# Side-chain replacements in a minibinder for molybdopterin converting factor subunit 1

The target is molybdopterin converting factor subunit 1 from Alteromonadaceae.

Target sequence: MLKVLFFGQIRERLATDQLSLDIAQLPTPLTVKALCEYLASKGEQWRELITTHSCLIAVNQTMANLDTPINGHDEVAIFPPVTGG

Starting binder sequence: GLSPAERNLEEFKRDLRSLSEVDVEGLSPEEFEKFMEKIKKAFQKLPKLFKDSGMPKEDIKYLAKIRGKNMEKEYKKYEKKNKKKKKKKKKKKQ

Predicted complex (target, then binder):
């Protein structure tokens, strides 16, 4: 299972500290960008909080970019943008 | 605008995002030292900045782990390049 961890205001506003996702149910190929788009599609608040341009994103505790591939047992951490921006 | 703490955090995030795009294997030893020092300095400020913004202690601890992993990864990548090439570099001559 892919584990997605939410930090700061993302965790608090979504009332969710993590998700476990079955990679078979996710877009192929799965990248950081694709995962963020999937998460943003879950609702208006998700779309507001999960942005590929503002969030700090790590895969397996290593800084990632939009094209970083994601595997089914990976851990993805998403940190919020700073307020106002 | 952004408060000073918020601005510093945005600069940190921008720096980290750009670090994943740097071609570490193409750096001279001097450039690599500057690159690693830039990473170290950026991460050193982060716990204080997050604490000032009210970020929970556990979130700060997780960021510290990311710092360690990133520095280790870049150092290992650079070491692999050095093992494949002679100790002395032609470009070092001036």
């Amino acid at each position: 299972m892919l584990k997605v961890l939410f930090f700061g205001q993302i965790r608090e506003r979504l009332a969710t500290d993590q998700l476990s996702l079955d990679i078979a149910q996710l877009p192929t190929p799965l990248t950081v960008k694709a995962l963020c788009e999937y998460l943003a599609s879950k609702g208006e608040q998700w779309r507001e909080l999960i942005t590929t341009h503002s969030c700090l994103i790590a895969v397996n505790q290593t800084m990632a970019n939009l094209d970083t591939p994601i595997n089914g047992h990976d851990e993805v951490a998403i940190f919020p943008p700073v307020t106002g921006g | 605008g952004l408060s000073p703490a918020e601005r510093n955090l945005e600069e940190f995030k921008r720096d980290l995002r750009s670090l994943s795009e740097v071609d570490v294997e193409g750096l001279s030893p001097e450039e690599f030292e500057k690159f690693m020092e830039k990473i170290k300095k950026a991460f050193q400020k982060l716990p204080k900045l997050f604490k000032d913004s009210g970020m929970p202690k556990e979130d700060i601890k997780y960021l510290a782990k990311i710092r360690g992993k990133n520095m280790e990864k870049e150092y290992k990548k650079y070491e692999k390049k050095n093992k494949k090439k002679k100790k002395k570099k032609k470009k070092k001559k001036q």

Nothing here is measured in a laboratory: every structure and every effect on binding is a computed prediction.

1. The starting binder is the first template. Its Asp59, in helix 3, packs against target Phe7, hydrogen-bonds to the backbone of target Gly8 and forms a salt bridge with target Arg11. Does Asp59Tyr improve predicted binding, or is it a liability? It is a liability. The model cannot place this design on the target with confidence, probably because a bulky, neutral ring cannot reproduce the carboxylate's polar contacts.

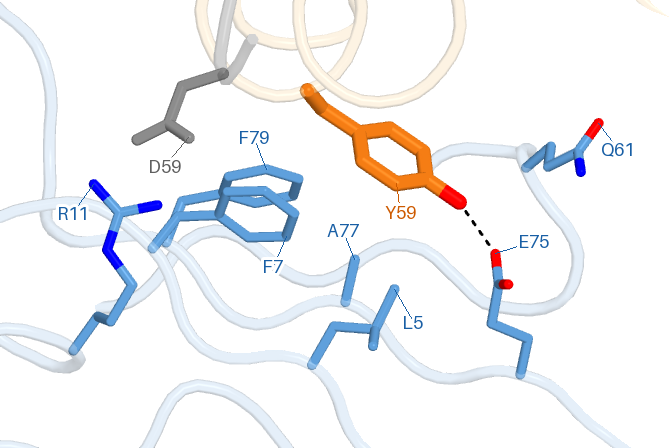
Asp59Tyr near target Phe7 and Arg11, with the old side chain gray, the new one orange and target residues blue. These views use one predicted model apiece and draw its polar contacts as dashes; a bond that most other predictions lack is treated as absent in the text.

2. Binder Glu10 has no steady target contact, while Tyr62 lies against target Leu5, Phe7, Gln61, Ala77 and Phe79 and hydrogen-bonds to target Glu75. Is Glu10Ile/Tyr62Phe predicted to bind less well than the template? No, comparable binding is predicted, and the template stays. Ile10 makes no steady contact either, Phe62 keeps the packing without the hydrogen bond, and binder Ala5 now meets target Val82. The ring seems to matter more than its hydroxyl.

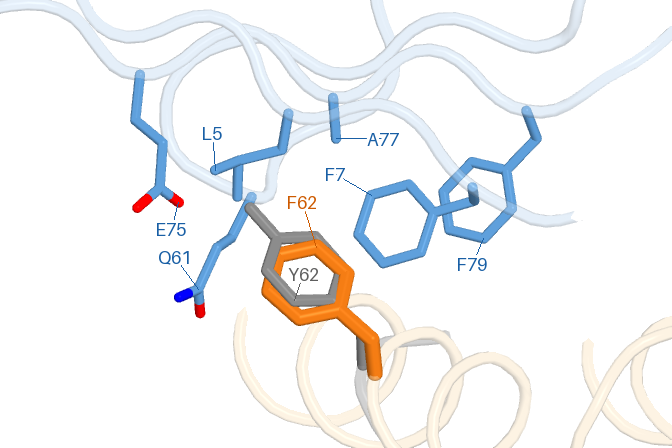
Tyr62Phe beside target Leu5, Phe7, Glu75 and Phe79.

3. Tyr62Lys exchanges that same ring, which covers a largely hydrophobic patch on the target's strands, for a charged chain. Is it an improvement over the template? No, it is predicted to be a large step backward. No reliable binding arrangement emerges. Lysine presumably lacks the broad nonpolar face this patch needs.

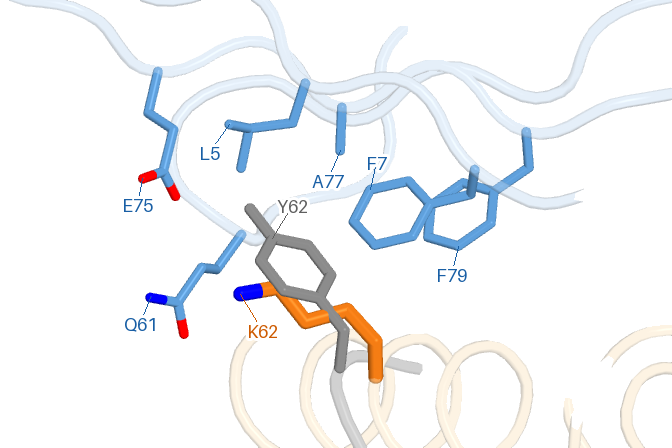
Tyr62Lys beside target Leu5, Phe7, Glu75 and Phe79.

4. Neither binder Phe50, in helix 2, nor Lys90, in helix 3, touches the target consistently. Does Phe50Tyr/Lys90Phe help or hinder? It improves predicted binding and becomes the template. Tyr50 packs against target Leu56, Phe79, Pro80 and Val82 and hydrogen-bonds to the Pro80 backbone. Binder Lys13 gains a bond to the backbone of target Cys55, and binder Leu46 reaches target Leu56. The added hydroxyl may anchor the ring, and Phe90 stays out of contact, but neither replacement is tested alone.

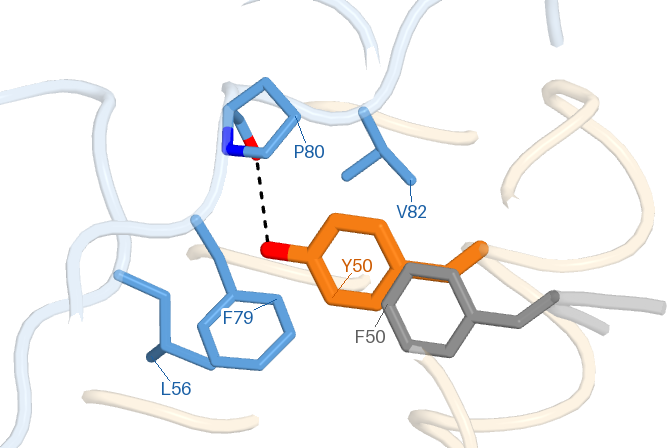
Phe50Tyr with target Leu56, Phe79, Pro80 and Val82.

5. Asp59Leu/Lys69Arg replaces the binder's partner for target Arg11 and a helix 3 lysine that rests on target Gln61. Is it expected to bind less well than the template? Yes, predicted binding is much weaker. The model finds no dependable placement. Leucine can form neither the salt bridge nor the side-chain hydrogen bond of aspartate, a plausible cause, though this pair cannot separate the two changes.

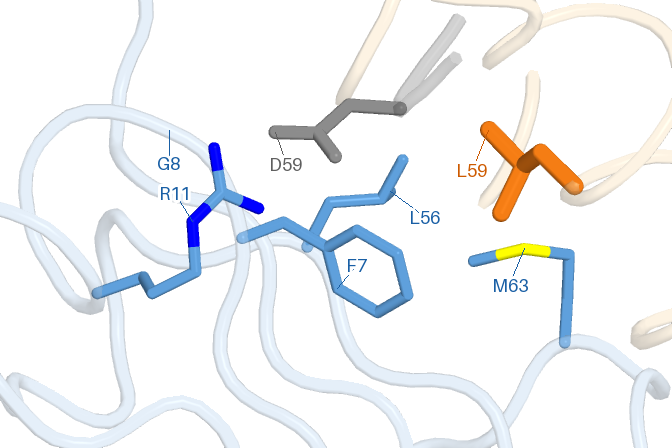
Asp59Leu, overlaid on the template's pose, near target Phe7, Gly8 and Arg11.

6. Lys69Arg now comes alone, again replacing the lysine against target Gln61. Is it an advance on the template? No, it is predicted to be on par, so it is not kept. Arginine, also long and positive, packs on the same glutamine. This points to Asp59Leu as the source of the loss in design 5.

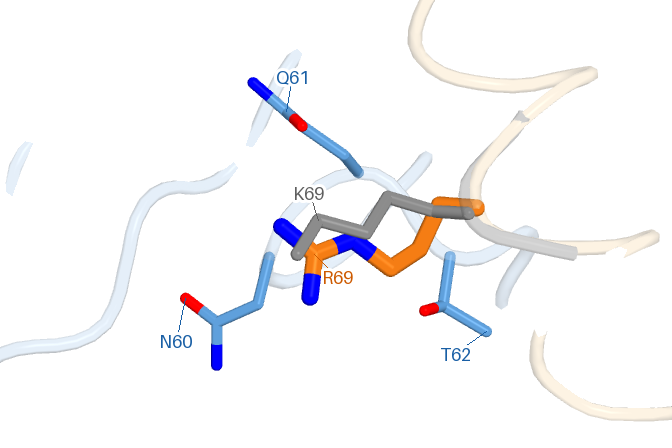
Lys69Arg beside target Asn60, Gln61 and Thr62.

7. Binder Lys69 rests on target Gln61, and Lys73, a turn farther along, on target Thr62. Is Lys69Leu/Lys73Ala a benefit or a liability? It is a predicted liability. Leu69 only grazes Gln61, Ala73 has no steady contact, and binder Asn70 loses its packing on Thr62. The shorter side chains may fail to reach this polar loop.

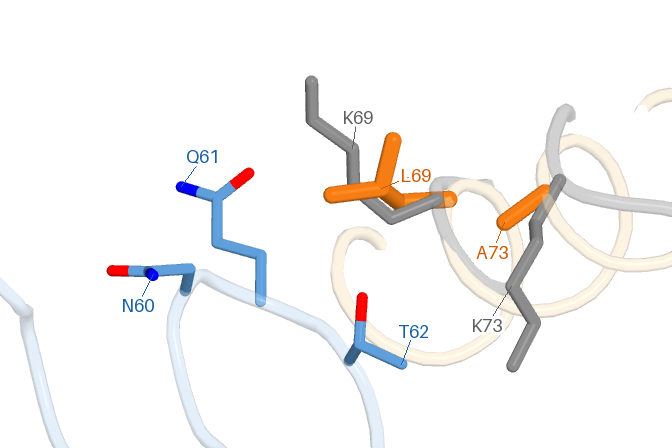
Lys69Leu/Lys73Ala beside target Asn60, Gln61 and Thr62.

8. Binder Leu9, in helix 1, packs on target Val82, and Asp59 engages target Phe7, Gly8 and Arg11. Would Leu9Tyr/Asp59Phe be expected to bind less well? Yes, it is predicted to bind far more weakly. The complex cannot be modelled confidently. Given the earlier designs, losing the aspartate is the likelier cause.

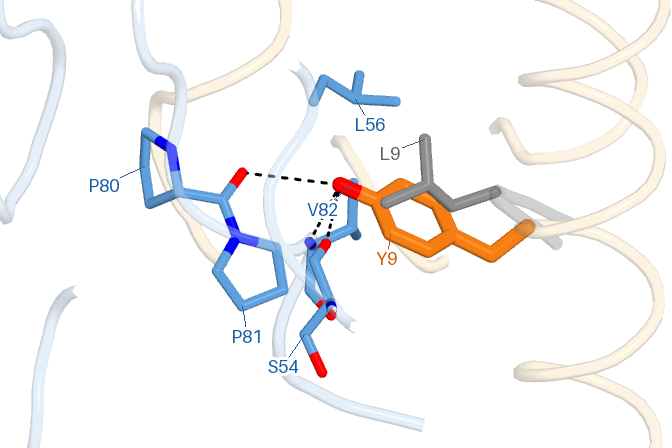
Leu9Tyr near target Ser54, Leu56, Pro81 and Val82.

9. Binder Ala5 packs on target Val82, which binder Leu49 only brushes. Does Ala5Leu/Leu49Phe improve on the template? No, it is a predicted step backward. Leu5 lies against target Thr83, Phe49 packs on Val82, and binder Asn70 gains packing on target Met63. These contacts do not explain the loss.

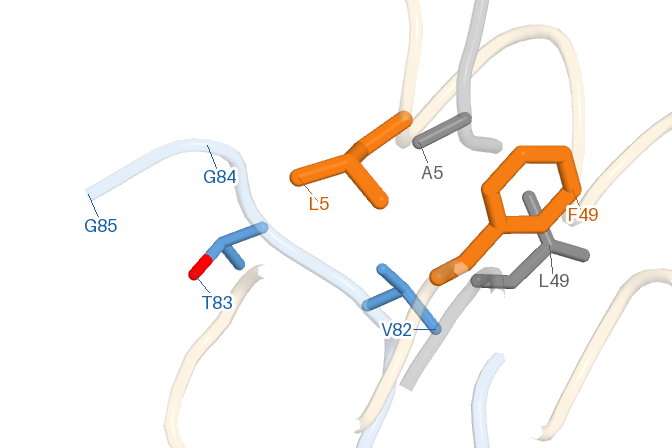
Ala5Leu/Leu49Phe along the target's tail, Val82 to Gly85.

10. Leu9Tyr by itself replaces the leucine touching target Val82. Does it strengthen or weaken predicted binding? It strengthens it, giving a new template. Tyr9 packs on target Pro81 and Val82 and hydrogen-bonds to the backbones of target Ser54 and Leu56. Binder Glu6 gains a bond to the backbone of target Gly84 and Asn70 packs on target Met63, while Lys13 loses its bond to target Cys55. Tyrosine seems to suit a site where nonpolar side chains border exposed backbone. The loss in design 8 thus appears to come from Asp59Phe.

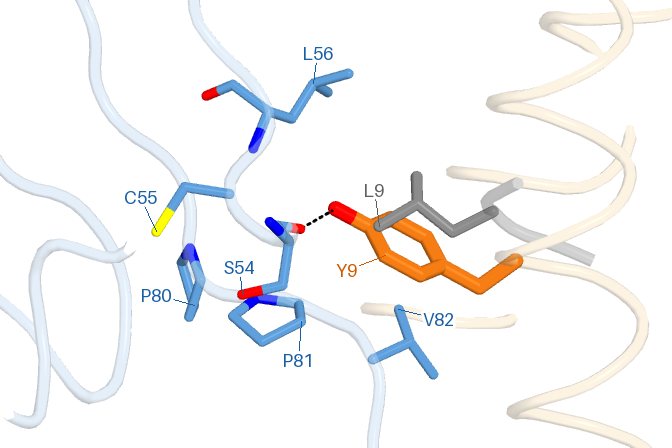
Leu9Tyr with target Ser54, Leu56, Pro81 and Val82.

11. In helix 1, binder Leu16 packs on target Met63, and Ser20 has no steady partner. Is Leu16Ile/Ser20Met expected to bind less well than the template? No, better binding is expected, and both replacements enter the template. Ile16 keeps the Met63 contact and Met20 adds another. More complete burial of the target's methionine is a likely reason, though the credit belongs to the pair.

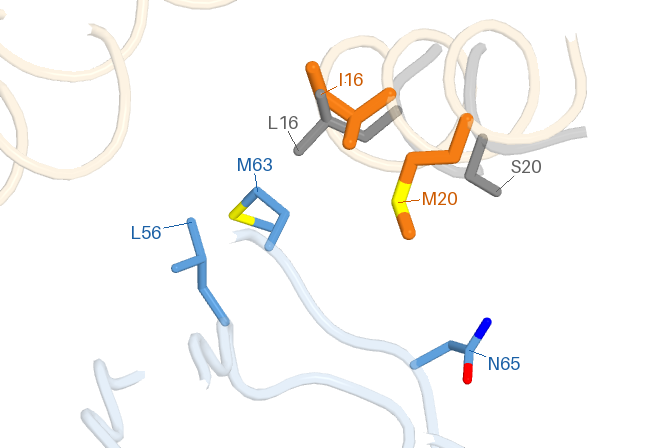
Leu16Ile/Ser20Met with target Leu56, Met63 and Asn65.

12. Binder Phe43, in helix 2, also packs on target Met63. Is Phe43Gln an improvement? No, the prediction is a large step backward. Gln43 still touches Met63, and binder Ile66 gains contact with target Phe79. A polar amide is probably a poorer partner for methionine than an aromatic ring, and may also support the binder's helices less well.

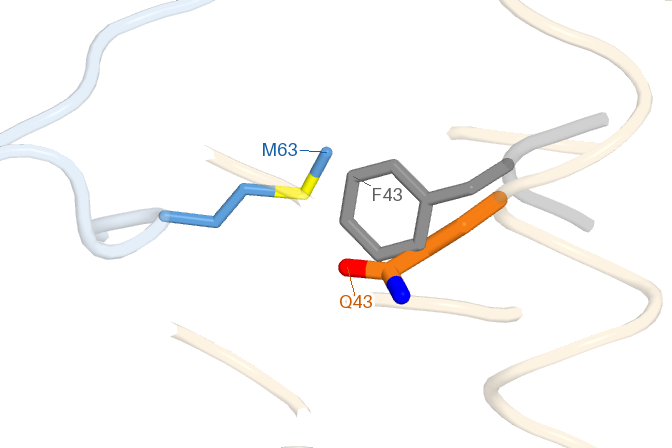
Phe43Gln beside target Met63.

13. Binder Arg17 has no steady target contact, while Asn70 packs on target Thr62 and Met63 and hydrogen-bonds to the backbones of target Gln61 and Met63. Does Arg17Gly/Asn70Ser improve predicted binding, or is it a liability? It improves predicted binding and is carried forward as the template. Gly17 stays out of contact, and Ser70 keeps only the bond to the Met63 backbone. The contacts offer no clear explanation for the gain.

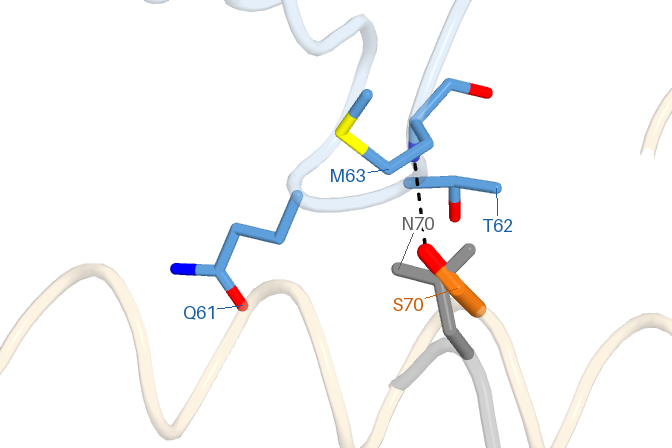
Asn70Ser with target Gln61, Thr62 and Met63.

14. Binder Phe43 rests on target Met63, and Ser53 makes no consistent contact. Would Phe43Ile/Ser53Ala be expected to bind less well? Yes, its predicted binding is much weaker. Ile43 scarcely reaches Met63 and Ala53 grazes target Val82, although binder Tyr50 and Ile66 gain packing on target Leu56 and Phe79, respectively. Hydrophobicity alone may be insufficient at position 43, but Ser53Ala could contribute too.

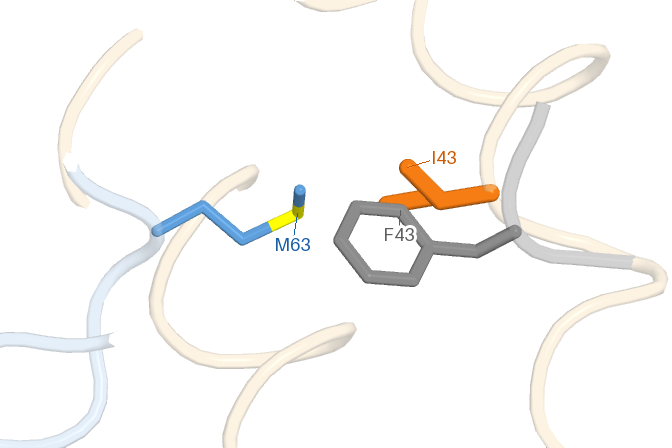
Phe43Ile beside target Met63.

15. Tyr62Phe, now alone, removes the hydroxyl that bonds to target Glu75 from the ring on the target's strands. Is it better than the template? No, predicted binding is on par, and the tyrosine stays. Phe62 packs on target Phe7, Gln61, Ala77 and Phe79, though no longer on Leu5. As in design 2, the hydrogen bond looks dispensable.

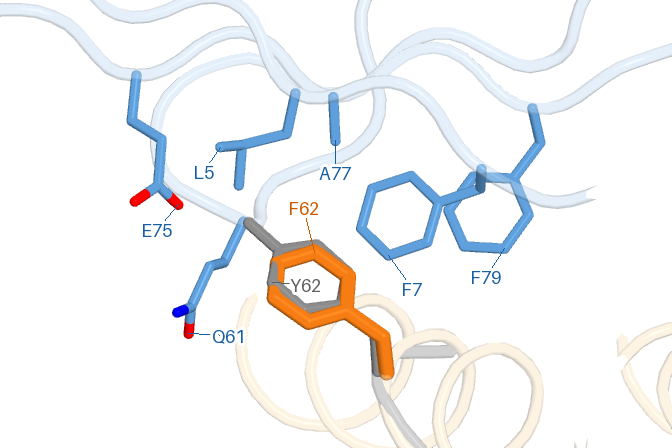
Tyr62Phe with target Leu5, Phe7, Glu75 and Phe79.

16. Phe43Val/Lys69Arg changes binder residues that pack on target Met63 and Gln61, respectively. Does it help or hinder? It hinders predicted binding. Val43 still touches Met63, and Arg69 adds a hydrogen bond to Gln61. Binder Tyr62 loses contact with Gln61, while Tyr50 and Ile66 gain the same packing as in design 14. Since Lys69Arg was neutral on an earlier template, losing the large ring at 43 is the likelier cause.

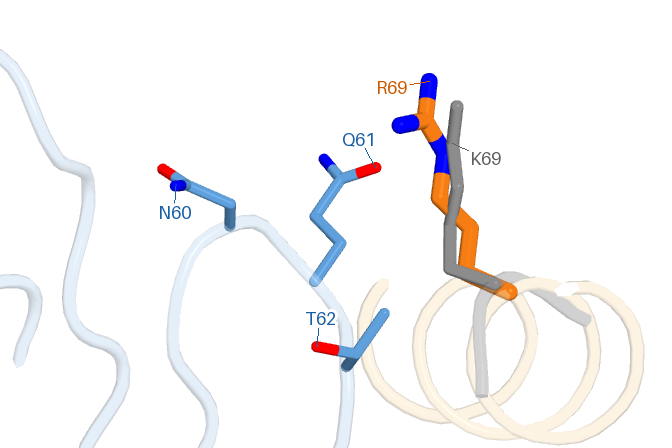
Lys69Arg with target Asn60, Gln61 and Thr62.

17. Asp59Val/Tyr62Gly replaces the binder's salt bridge to target Arg11 and its ring against target Phe7 and Phe79. Should poorer binding be expected? Yes, far poorer binding is expected. The model settles on no trustworthy complex. Valine has no charge and glycine no side chain, so two apparent anchors go at once.

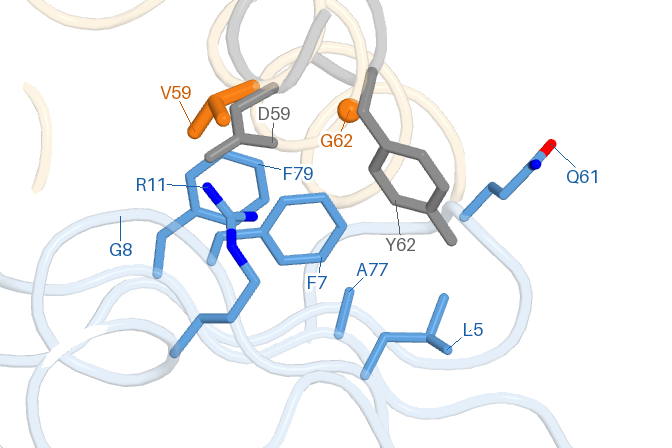
Asp59Val/Tyr62Gly, overlaid on the template's pose, near target Phe7, Gly8, Arg11 and Phe79.

18. Binder Met20 now lies across target Met63, Ala64 and Asn65, and Leu49 packs on target Val82. Is Met20Asn/Leu49Phe an improvement? No, it is a large predicted setback. Asn20 touches only Asn65, Phe49 keeps the Val82 contact, and binder Glu6 loses its hold on target Thr83 and Gly84. New packing by binder Leu19 on target Met63 and Ile66 on target Phe79 does not compensate. Lost methionine packing may matter, as may the bulk of Phe49, which also appears in design 9.

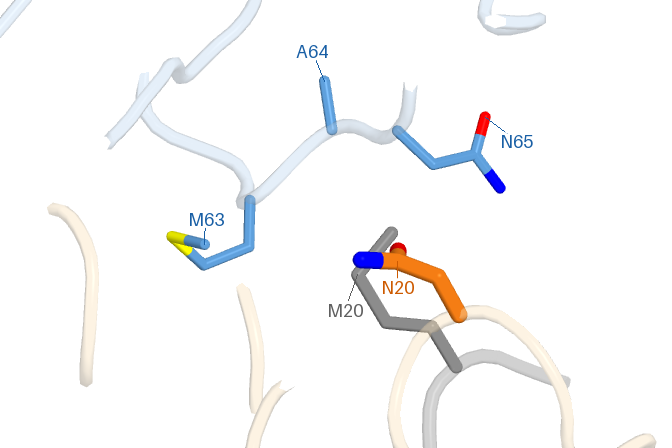
Met20Asn with target Met63, Ala64 and Asn65.

19. In the current template, binder Lys13 hydrogen-bonds to the backbone of target Cys55. Is Lys13Ala a benefit or a liability? It is a major liability for predicted binding. Ala13 merely brushes target Val82. Binder Glu6 loses its packing on target Thr83 and its bond to Gly84, and Met20 leaves target Asn65, although Ile66 gains target Phe79. With losses on either side of it, the lysine may help seat the whole of helix 1.

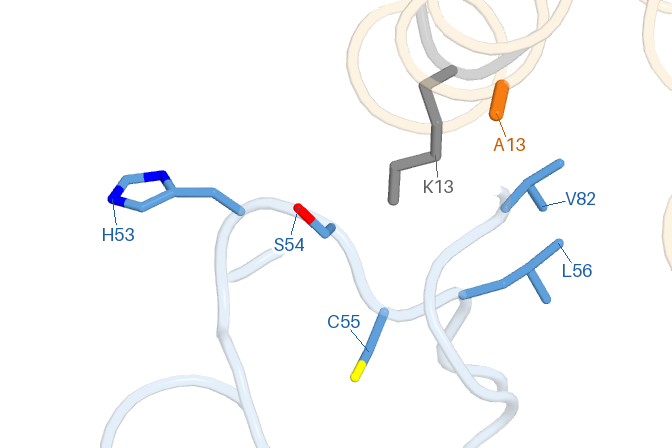
Lys13Ala near target Ser54, Cys55, Leu56 and Val82.

The best binder overall is design 13, which carries Leu9Tyr/Leu16Ile/Arg17Gly/Ser20Met/Phe50Tyr/Asn70Ser/Lys90Phe. It has a confidently modelled interface and is predicted to bind far better than the starting binder.

Final binder sequence: GLSPAERNYEEFKRDIGSLMEVDVEGLSPEEFEKFMEKIKKAFQKLPKLYKDSGMPKEDIKYLAKIRGKSMEKEYKKYEKKNKKKKKKKFKKKQ

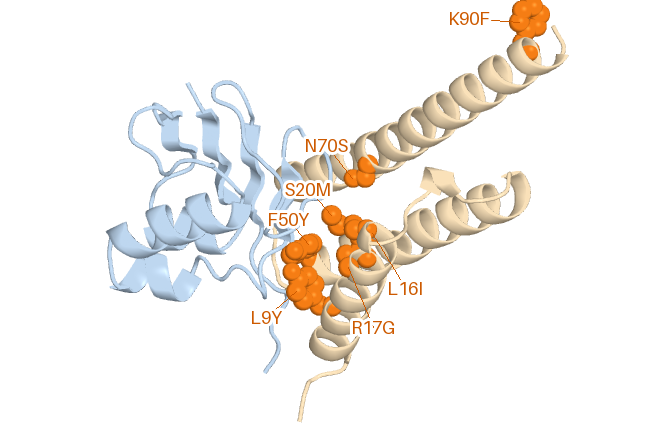
The final complex, with the target pale blue, the binder pale orange and side chains that differ from the start as orange spheres.

On binder helix 3, the predictions favor aspartate at 59, facing target Gly8 and Arg11, and an aromatic ring at 62, either tyrosine or phenylalanine, over target Phe7, Ala77 and Phe79. Long lysines at 69 and 73 suit target Gln61 and Thr62, with arginine acceptable at 69, while serine at 70 bonds to the target's Met63 backbone.

Along target Ser54 to Leu56 and Pro80 to Val82, they favor binder tyrosines at 9 and 50, which combine packing with backbone hydrogen bonds, together with lysine at 13. Around target Met63, they favor a hydrophobic cluster of binder Ile16, Met20 and Phe43. Support for positions 16, 20, 50, 70 and 73 comes only from paired replacements.

The predictions argue against nonpolar or aromatic residues at 59, losing the ring at 43 or 62, and trimming Lys13 to alanine. Asparagine at 20 and phenylalanine at 49 also warrant caution, though neither is tested alone.